Our target is a KH domain of human Far upstream element-binding protein 1: NEGIDVPIPRFAVGIVIGRNGEMIKKIQNDAGVRIQFKPDDGTTPERIAQITGPPDRCQHAAEII

We start from this antibody Fv: VH: EVQLVQSGAEVKKPGSSVKVSCKASGGTFSDLIISWVRQAPGQGLEWMGVIFPIVGHTNYAQKFQGRVTITADESTSTAYMELSSLRSEDTAVYYCARHSLIILRINSQAYWGQGTLVTVSS VL: NFMLTQPHSVSESPGKTVTISCTRSSGSIGSNGVQWYQQRPGSAPTTVIYDNSKRASGVPDRFSGSIDSSSNSASLTISGLKTEDEADYYCQSFALFLAAAVFGGGTKLTVL

Co-folded model of the target and the binder:
Amino acid sequence: NEGIDVPIPRFAVGIVIGRNGEMIKKIQNDAGVRIQFKPDDGTTPERIAQITGPPDRCQHAAEII
Amino acid sequence: EVQLVQSGAEVKKPGSSVKVSCKASGGTFSDLIISWVRQAPGQGLEWMGVIFPIVGHTNYAQKFQGRVTITADESTSTAYMELSSLRSEDTAVYYCARHSLIILRINSQAYWGQGTLVTVSS
Amino acid sequence: NFMLTQPHSVSESPGKTVTISCTRSSGSIGSNGVQWYQQRPGSAPTTVIYDNSKRASGVPDRFSGSIDSSSNSASLTISGLKTEDEADYYCQSFALFLAAAVFGGGTKLTVL
Repeated sequence: NEGIDVPIPRFAVGIVIGRNGEMIKKIQNDAGVRIQFKPDDGTTPERIAQITGPPDRCQHAAEII
Repeated sequence: EVQLVQSGAEVKKPGSSVKVSCKASGGTFSDLIISWVRQAPGQGLEWMGVIFPIVGHTNYAQKFQGRVTITADESTSTAYMELSSLRSEDTAVYYCARHSLIILRINSQAYWGQGTLVTVSS
Repeated sequence: NFMLTQPHSVSESPGKTVTISCTRSSGSIGSNGVQWYQQRPGSAPTTVIYDNSKRASGVPDRFSGSIDSSSNSASLTISGLKTEDEADYYCQSFALFLAAAVFGGGTKLTVL
């Protein structure tokens, strides 16, 4: 299992996470991966979503996002 | 069925401001964008800006940056476009348009409001 | 960003087929979806095609959308032309992350 990093515009992070984390949970379950956002200092235009799991499932999750 | 109903026509003097409303019904006011597009008499469609209501993020066309403000009120399912420092060249029909999204991808046909005529005359 | 270029006008006889082109200046046509809107005189635009080739609800199957990667263009094709099809037609696509909507200049379709 390896991971990929997917850059996400800062404004869109709330869209990916969803209300009470429900969207990100659904993506993780449907694709069979784990998704975490790397910590940052709050000033960057993009956040990095770390997707961990089998390579083909990570690619699928990235395409959903 | 998704419907967008806009506020009524307005006549304005140069230098004033106008605020047009766009109430969405049918469907949800979350996973979507609202765009504002205007059309001067005899001319084509001109994009003004967009809002992502769930997060409050906006982007504006450079031509309107500094004069346009787009907002949304989730509790009333209504978007607003305010254009300030009006000139005669701003005389146009102003439309709102709605697209549903999956994350950052369009997932539906656009639905258009009926249009709001704003006439700016001295 | 990019531009979308349409012919200013096209015309054709009832019953025939017309194609309206929409050429993208930079970046790949269709990558963020191409929409086609119909606007009859005095009316708001309505969607005919979205996401390159999907017909909007209630749109007859004589309307179709397609992408040509080699010319970097999209096309709206209307077969079996009817006089009611006489309208202005606009193509539209989005910039990356839906940051902007780009419209073509519009094409006036005349059915003679």

Every structure and outcome here is a computed prediction, and none is a laboratory measurement.

## Trial 1

We begin with His57Tyr in the heavy chain (HC) and Phe97Lys in the light chain (LC), numbering each chain sequentially. HC His57 rests against target Phe11, and LC Phe97 against target Pro9.

Next to the parent sequence, meaning our best design so far, this variant is predicted to bind about equally well, so we keep neither mutation. Both new residues retain their partners, which suggests some tolerance at these positions.

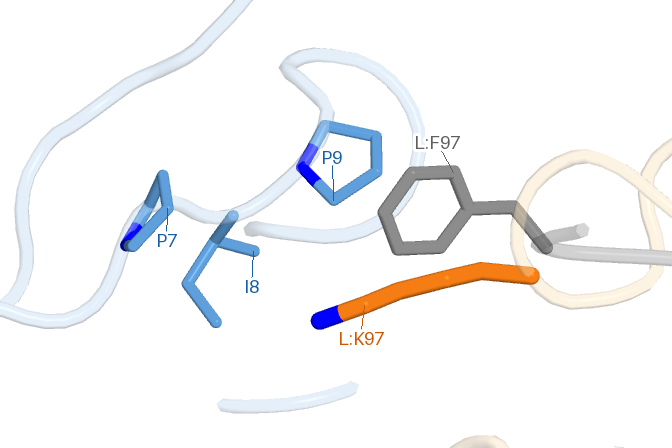
Here is LC Phe97Lys, with the old side chain gray, the new one orange, and target Pro7, Ile8 and Pro9 blue. Dashes in these pictures mark polar contacts in a single prediction; the text counts only contacts that most of the models share.

## Trial 2

Now we combine HC His57Tyr, HC Ile103Leu and LC Phe97Arg. The old residues touch target Phe11, Met23 with Ile65, and Pro9, respectively.

Affinity is estimated to be close to that of the parent sequence, which stays. HC Leu103 meets target Met23, Ile27 and Ile64, while the other two keep their partners. We seem to have traded one hydrophobic fit for a comparable one.

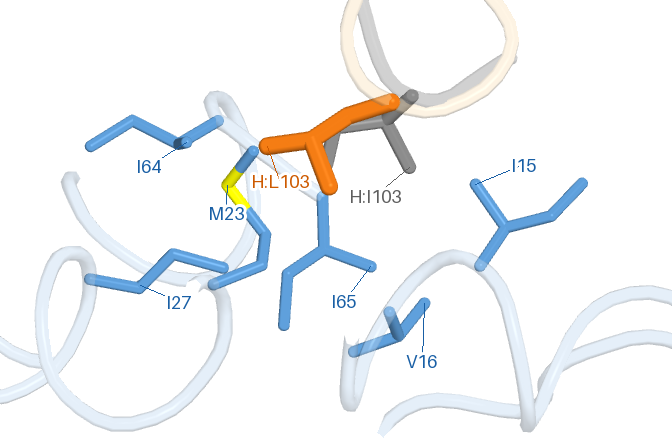
We see HC Ile103Leu with target Met23, Ile27, Ile64 and Ile65.

## Trial 3

Take HC His57Tyr and Ile103Leu again, at the sites facing target Phe11 and Met23, and add HC Ser100Ala, where serine has no steady contact.

With these mutations, binding would probably be compromised, and no reliable bound arrangement emerges. The first two were tolerated alongside LC Phe97Arg, so perhaps the serine supports the CDR-H3 loop, or perhaps that arginine was compensating.

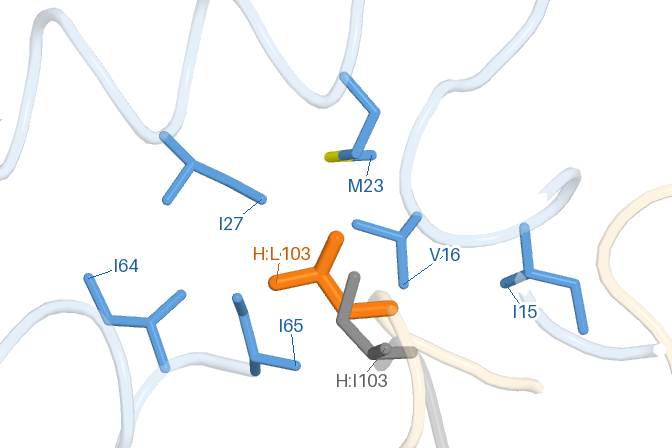
HC Ile103Leu appears among target Val16, Met23, Ile27 and Ile64.

## Trial 4

In CDR-H2, we try HC Val55Ile and His57Phe. The valine lies against target Gly14 and Ile15, the histidine against target Phe11.

Following these mutations, the antibody is expected to bind about as strongly as before, and the parent sequence stands. HC Ile55 now also reaches target Phe11, which HC Phe57 still touches, but HC Leu104 loses target Ala12. Gains and losses may simply cancel.

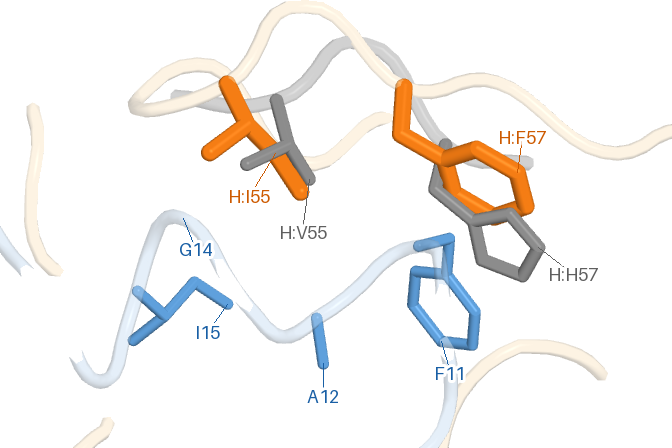
HC Val55Ile and His57Phe are drawn with target Phe11, Gly14 and Ile15.

## Trial 5

Next come HC Ile54Leu and Arg105Lys. The isoleucine touches target Ile15, and the arginine hydrogen-bonds to the backbone of target Glu63.

Next to the parent sequence, this variant is predicted to bind better, so we carry both mutations forward. HC Lys105 preserves the hydrogen bond, and HC Leu54 adds target Arg19. Leucine branches farther from the backbone, which may help it meet that arginine's hydrocarbon stem, though we cannot separate the two mutations.

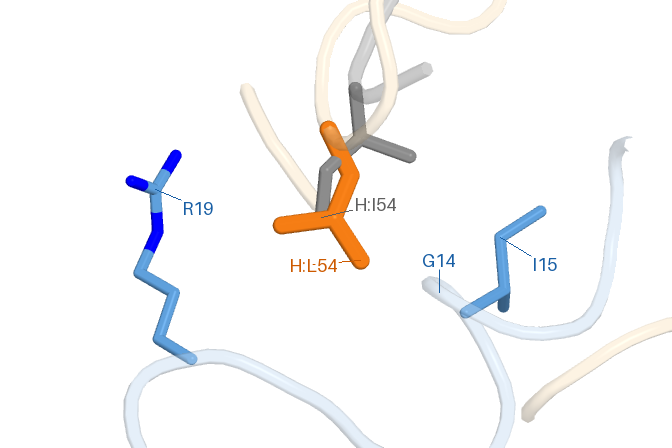
This is HC Ile54Leu beside target Gly14, Ile15 and Arg19.

## Trial 6

Consider HC Val55Arg, Ile103Met and Lys105Arg. The valine covers target Gly14 and Ile15, the isoleucine meets target Met23, Ile27, Ile64 and Ile65, and the lysine bonds to target Glu63.

Affinity is estimated to be far lower than that of the parent sequence, with no trustworthy placement on the target. A long, charged side chain may be unsuited to HC position 55, close against a target helix, but we have no contacts to check this.

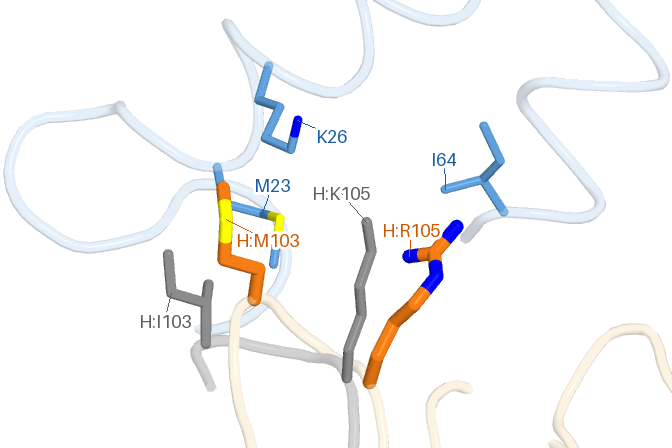
HC Ile103Met and Lys105Arg appear with target Met23, Lys26 and Ile64, the old binder overlaid on the new pose.

## Trial 7

Here we make HC Leu32Tyr, His57Tyr and Ile103Gly. The leucine, in CDR-H1, has no steady partner, the histidine touches target Phe11, and the isoleucine sits on the target's hydrophobic patch around Met23 and Ile27.

With these mutations, binding would probably be greatly improved, and all three enter the parent sequence. HC Tyr32 makes no steady contact, HC Tyr57 keeps target Phe11, and HC Gly103 only grazes the patch. But look at the neighbours: HC Asp31, Leu54 and Ile102 gain target Met23, Gly18 and Ile64, respectively, although HC Lys105 loses its hydrogen bond. Small, flexible glycine may let the loops settle closer, though the tyrosines could contribute too.

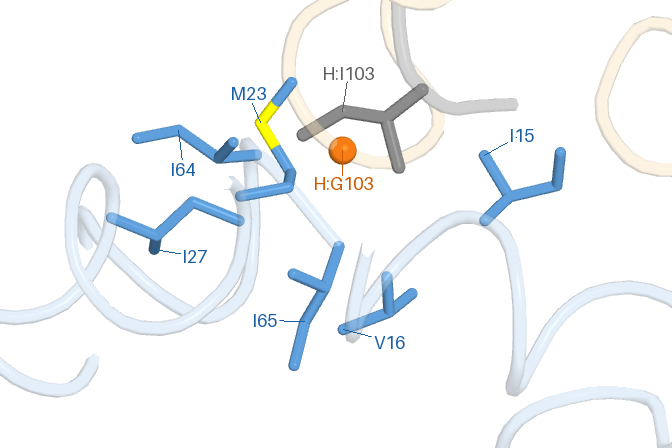
We see HC Ile103Gly with target Ile15, Met23, Ile27 and Ile64.

## Trial 8

Now try HC Gly103Leu with LC Ala95Val and Phe97Arg. The glycine skims the hydrophobic patch, the alanine has no stable contact, and the phenylalanine touches target Pro9.

Following these mutations, the antibody is expected to bind far more weakly, and its position becomes uncertain. Leucine was tolerated in place of HC Ile103 in trial 2, but here it may undo the fit that glycine allows.

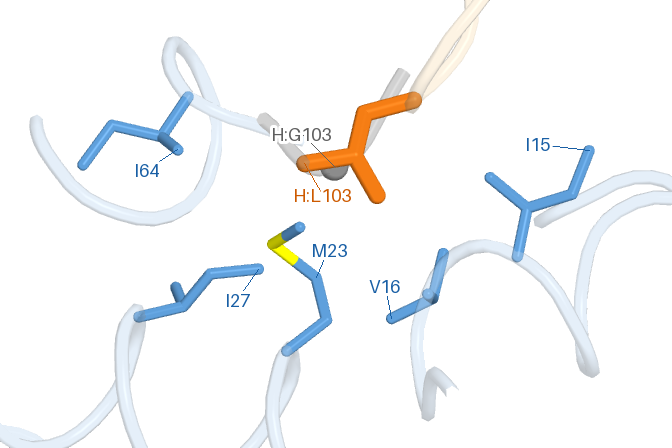
HC Gly103Leu is shown with target Ile15, Val16, Met23 and Ile27.

## Trial 9

Back in CDR-H2, we make HC Leu54Glu, Val55Lys and Tyr57Val. Together, the old residues cover target Phe11, Gly14, Ile15, Gly18 and Arg19.

Next to the parent sequence, this variant is predicted to bind far worse, and no convincing complex forms. You might expect glutamate to suit target Arg19, but this surface is largely nonpolar. Burying charges while removing an aromatic ring is plausibly too costly.

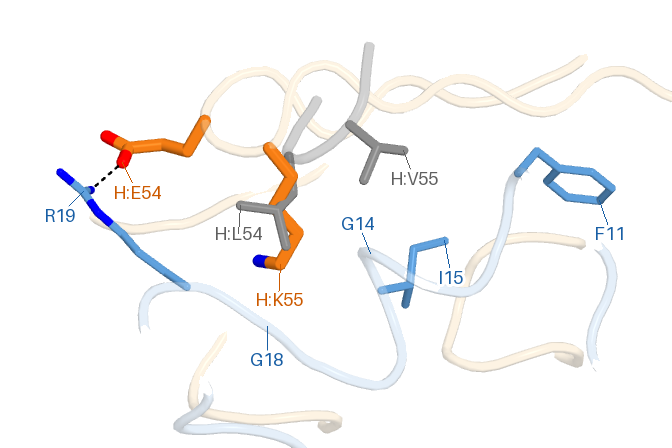
Here are HC Leu54Glu and Val55Lys with target Gly14, Ile15, Gly18 and Arg19.

## Trial 10

This trial combines HC Phe52Val, HC Gly103Leu and LC Phe97Met. HC Phe52 leans on target Phe11 and Ile15, the glycine brushes the hydrophobic patch, and LC Phe97 meets target Pro9.

Affinity is estimated to be far below that of the parent sequence, and the new contacts cannot be assigned reliably. Bulk at HC position 103 is again a suspect, as is losing the ring at HC position 52.

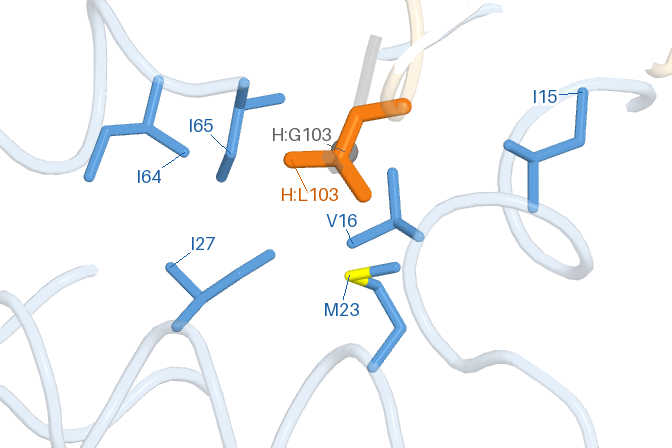
HC Gly103Leu appears with target Met23, Ile27, Ile64 and Ile65.

## Trial 11

What about HC Val55Leu and Tyr57Ile? The valine sits on target Gly14 and Ile15, the tyrosine on target Phe11.

With this pair, binding would probably be severely compromised. The antibody shifts: HC Leu55 moves to target Ile15, Gly18 and Arg19, HC Ile57 takes the valine's former partners, and HC Phe52 loses target Phe11. Histidine, phenylalanine and tyrosine can all meet target Phe11 from HC position 57, so a ring there may keep the loop aligned.

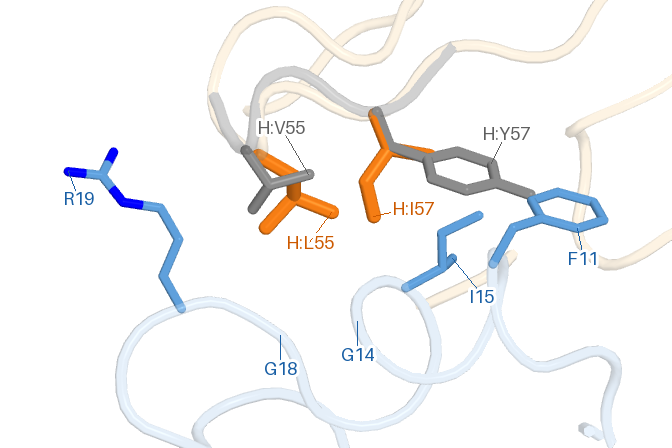
HC Val55Leu and Tyr57Ile are drawn with target Phe11, Gly14, Ile15 and Arg19, the old binder overlaid on the new pose.

## Trial 12

We turn to HC Ile102Met, HC Lys105Leu and LC Phe97Leu. The isoleucine touches target Ile64, the lysine grazes target Glu63 and Ile64, and the phenylalanine meets target Pro9.

Following these mutations, the antibody is expected to bind much more weakly. Yet HC Met102 adds target Lys26, Ile27 and Asp30, HC Leu105 forms a backbone hydrogen bond with target Ile64, and LC Leu97 keeps its partner. HC Leu54 and Leu104 do lose target Ile15 and Val16, respectively, but the contacts don't explain so large a drop.

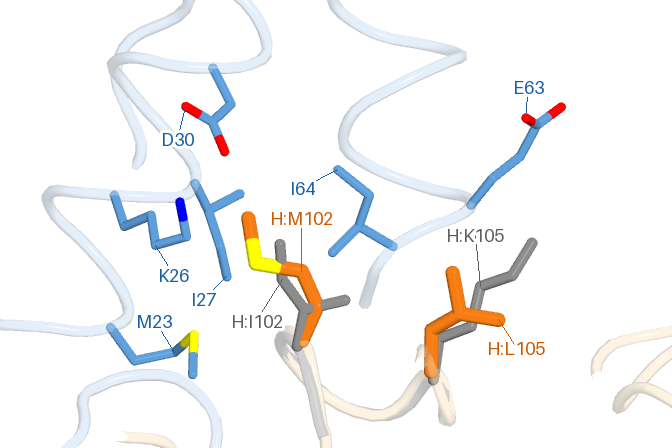
We see HC Ile102Met and Lys105Leu with target Lys26, Ile27, Asp30 and Ile64.

## Trial 13

Next are HC Leu101Val, LC Gly30Arg and LC Phe97Lys. The leucine lightly brushes target Ile15 and Met23, the CDR-L1 glycine has no steady partner, and the phenylalanine rests on target Pro9.

Next to the parent sequence, this variant is predicted to bind far worse. LC Lys97 gains a hydrogen bond to the backbone of target Ile65, but HC Asp31 loses target Met23, and HC Leu54 loses target Ile15 and Gly18. Since the lysine was tolerated in trial 1, the other mutations may be disturbing loop shape.

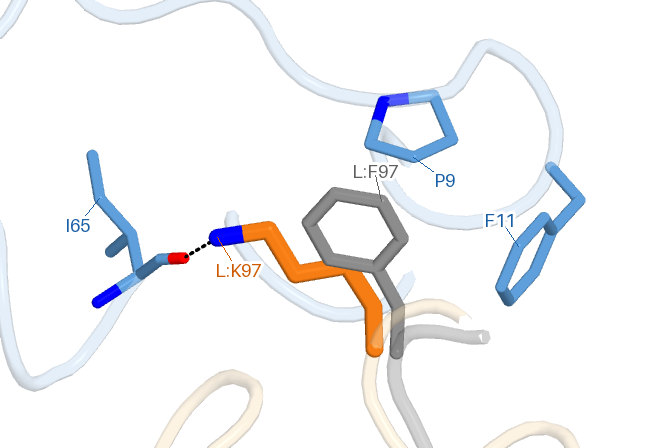
This is LC Phe97Lys beside target Pro9, Phe11 and Ile65.

## Trial 14

Now take HC Asp31Phe and Val55Leu. The aspartate touches target Met23, and the valine touches target Gly14 and Ile15.

Affinity is estimated to be far lower than that of the parent sequence, with no dependable bound structure. Both variants with HC Leu55 fare poorly, hinting that this site prefers the beta-branched shape of valine or isoleucine, although the bulky phenylalanine could also be responsible.

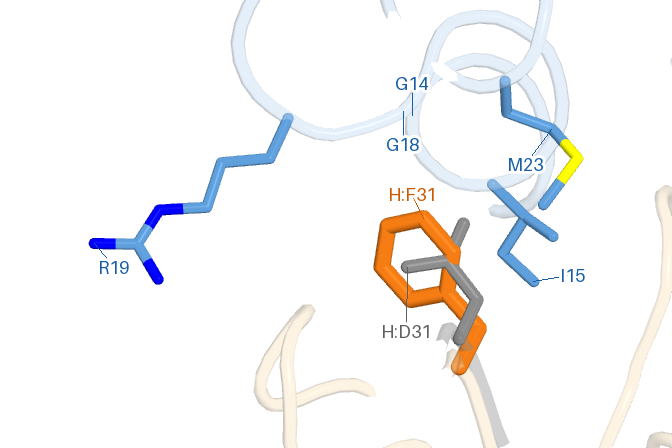
HC Asp31Phe is shown with target Gly18, Arg19 and Met23.

## Trial 15

Consider HC Ile102Tyr, HC Asn107Ile and LC Phe97Arg. The old isoleucine meets target Ile64, the asparagine has no steady contact, and the phenylalanine lies on target Pro9.

With these mutations, binding would probably be improved, and we keep all three. HC Tyr102 spreads across target Met23, Lys26, Ile27 and Ile64 and hydrogen-bonds to target Asp30. LC Arg97 keeps target Pro9 and bonds to the backbone of target Ile65, while HC Ile107 has no steady partner. Tyrosine's ring and hydroxyl may suit this partly polar site in a way methionine cannot, though no trial isolates that effect.

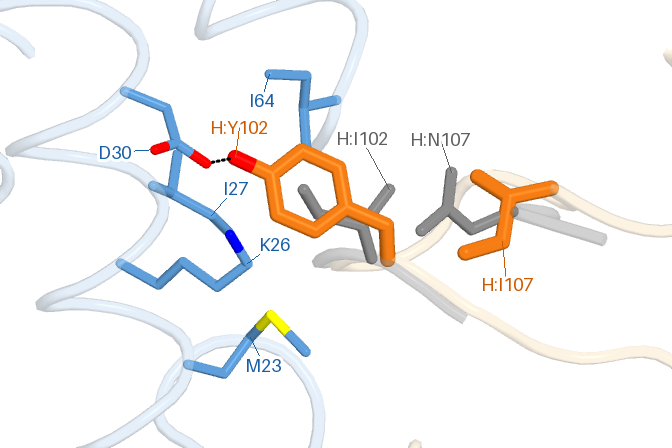
HC Ile102Tyr and Asn107Ile appear with target Met23, Lys26, Ile27, Asp30 and Ile64.

## What this target wants

That gives us our best design, predicted to bind far better than the start: VH: EVQLVQSGAEVKKPGSSVKVSCKASGGTFSDYIISWVRQAPGQGLEWMGVIFPLVGYTNYAQKFQGRVTITADESTSTAYMELSSLRSEDTAVYYCARHSLYGLKIISQAYWGQGTLVTVSS VL: NFMLTQPHSVSESPGKTVTISCTRSSGSIGSNGVQWYQQRPGSAPTTVIYDNSKRASGVPDRFSGSIDSSSNSASLTISGLKTEDEADYYCQSFALRLAAAVFGGGTKLTVL

It carries HC Leu32Tyr, Ile54Leu, His57Tyr, Ile102Tyr, Ile103Gly, Arg105Lys and Asn107Ile, plus LC Phe97Arg.

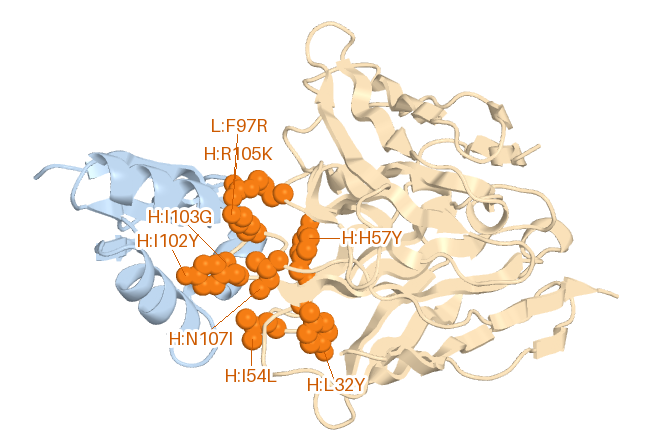
The whole final complex shows the target in pale blue, the binder in pale orange, and side chains that differ from the start as orange spheres.

Remember that these mutations come in groups, so individual preferences are inferences. In CDR-H2, the predictions favor aromatic rings at HC positions 52 and 57 against target Phe11, a beta-branched hydrophobic residue at HC 55 over target Gly14 and Ile15, and leucine at HC 54 beside target Arg19. That arginine also forms a salt bridge with framework residue HC Glu74.

In CDR-H3, they favor tyrosine at HC 102, reaching target Asp30, followed by glycine at HC 103. HC Leu104 supplies a hydrophobic side chain for target Ala12, Ile15, Val16 and Ile65, and a backbone hydrogen bond to target Ile64. At LC 97, arginine offers both a nonpolar stem for target Pro9 and a hydrogen-bonding tip, while LC Ala99 touches target Phe11.

The predictions argue against charges at HC 54 and 55, leucine at HC 55, removing the CDR-H2 rings, and restoring bulk at HC 103.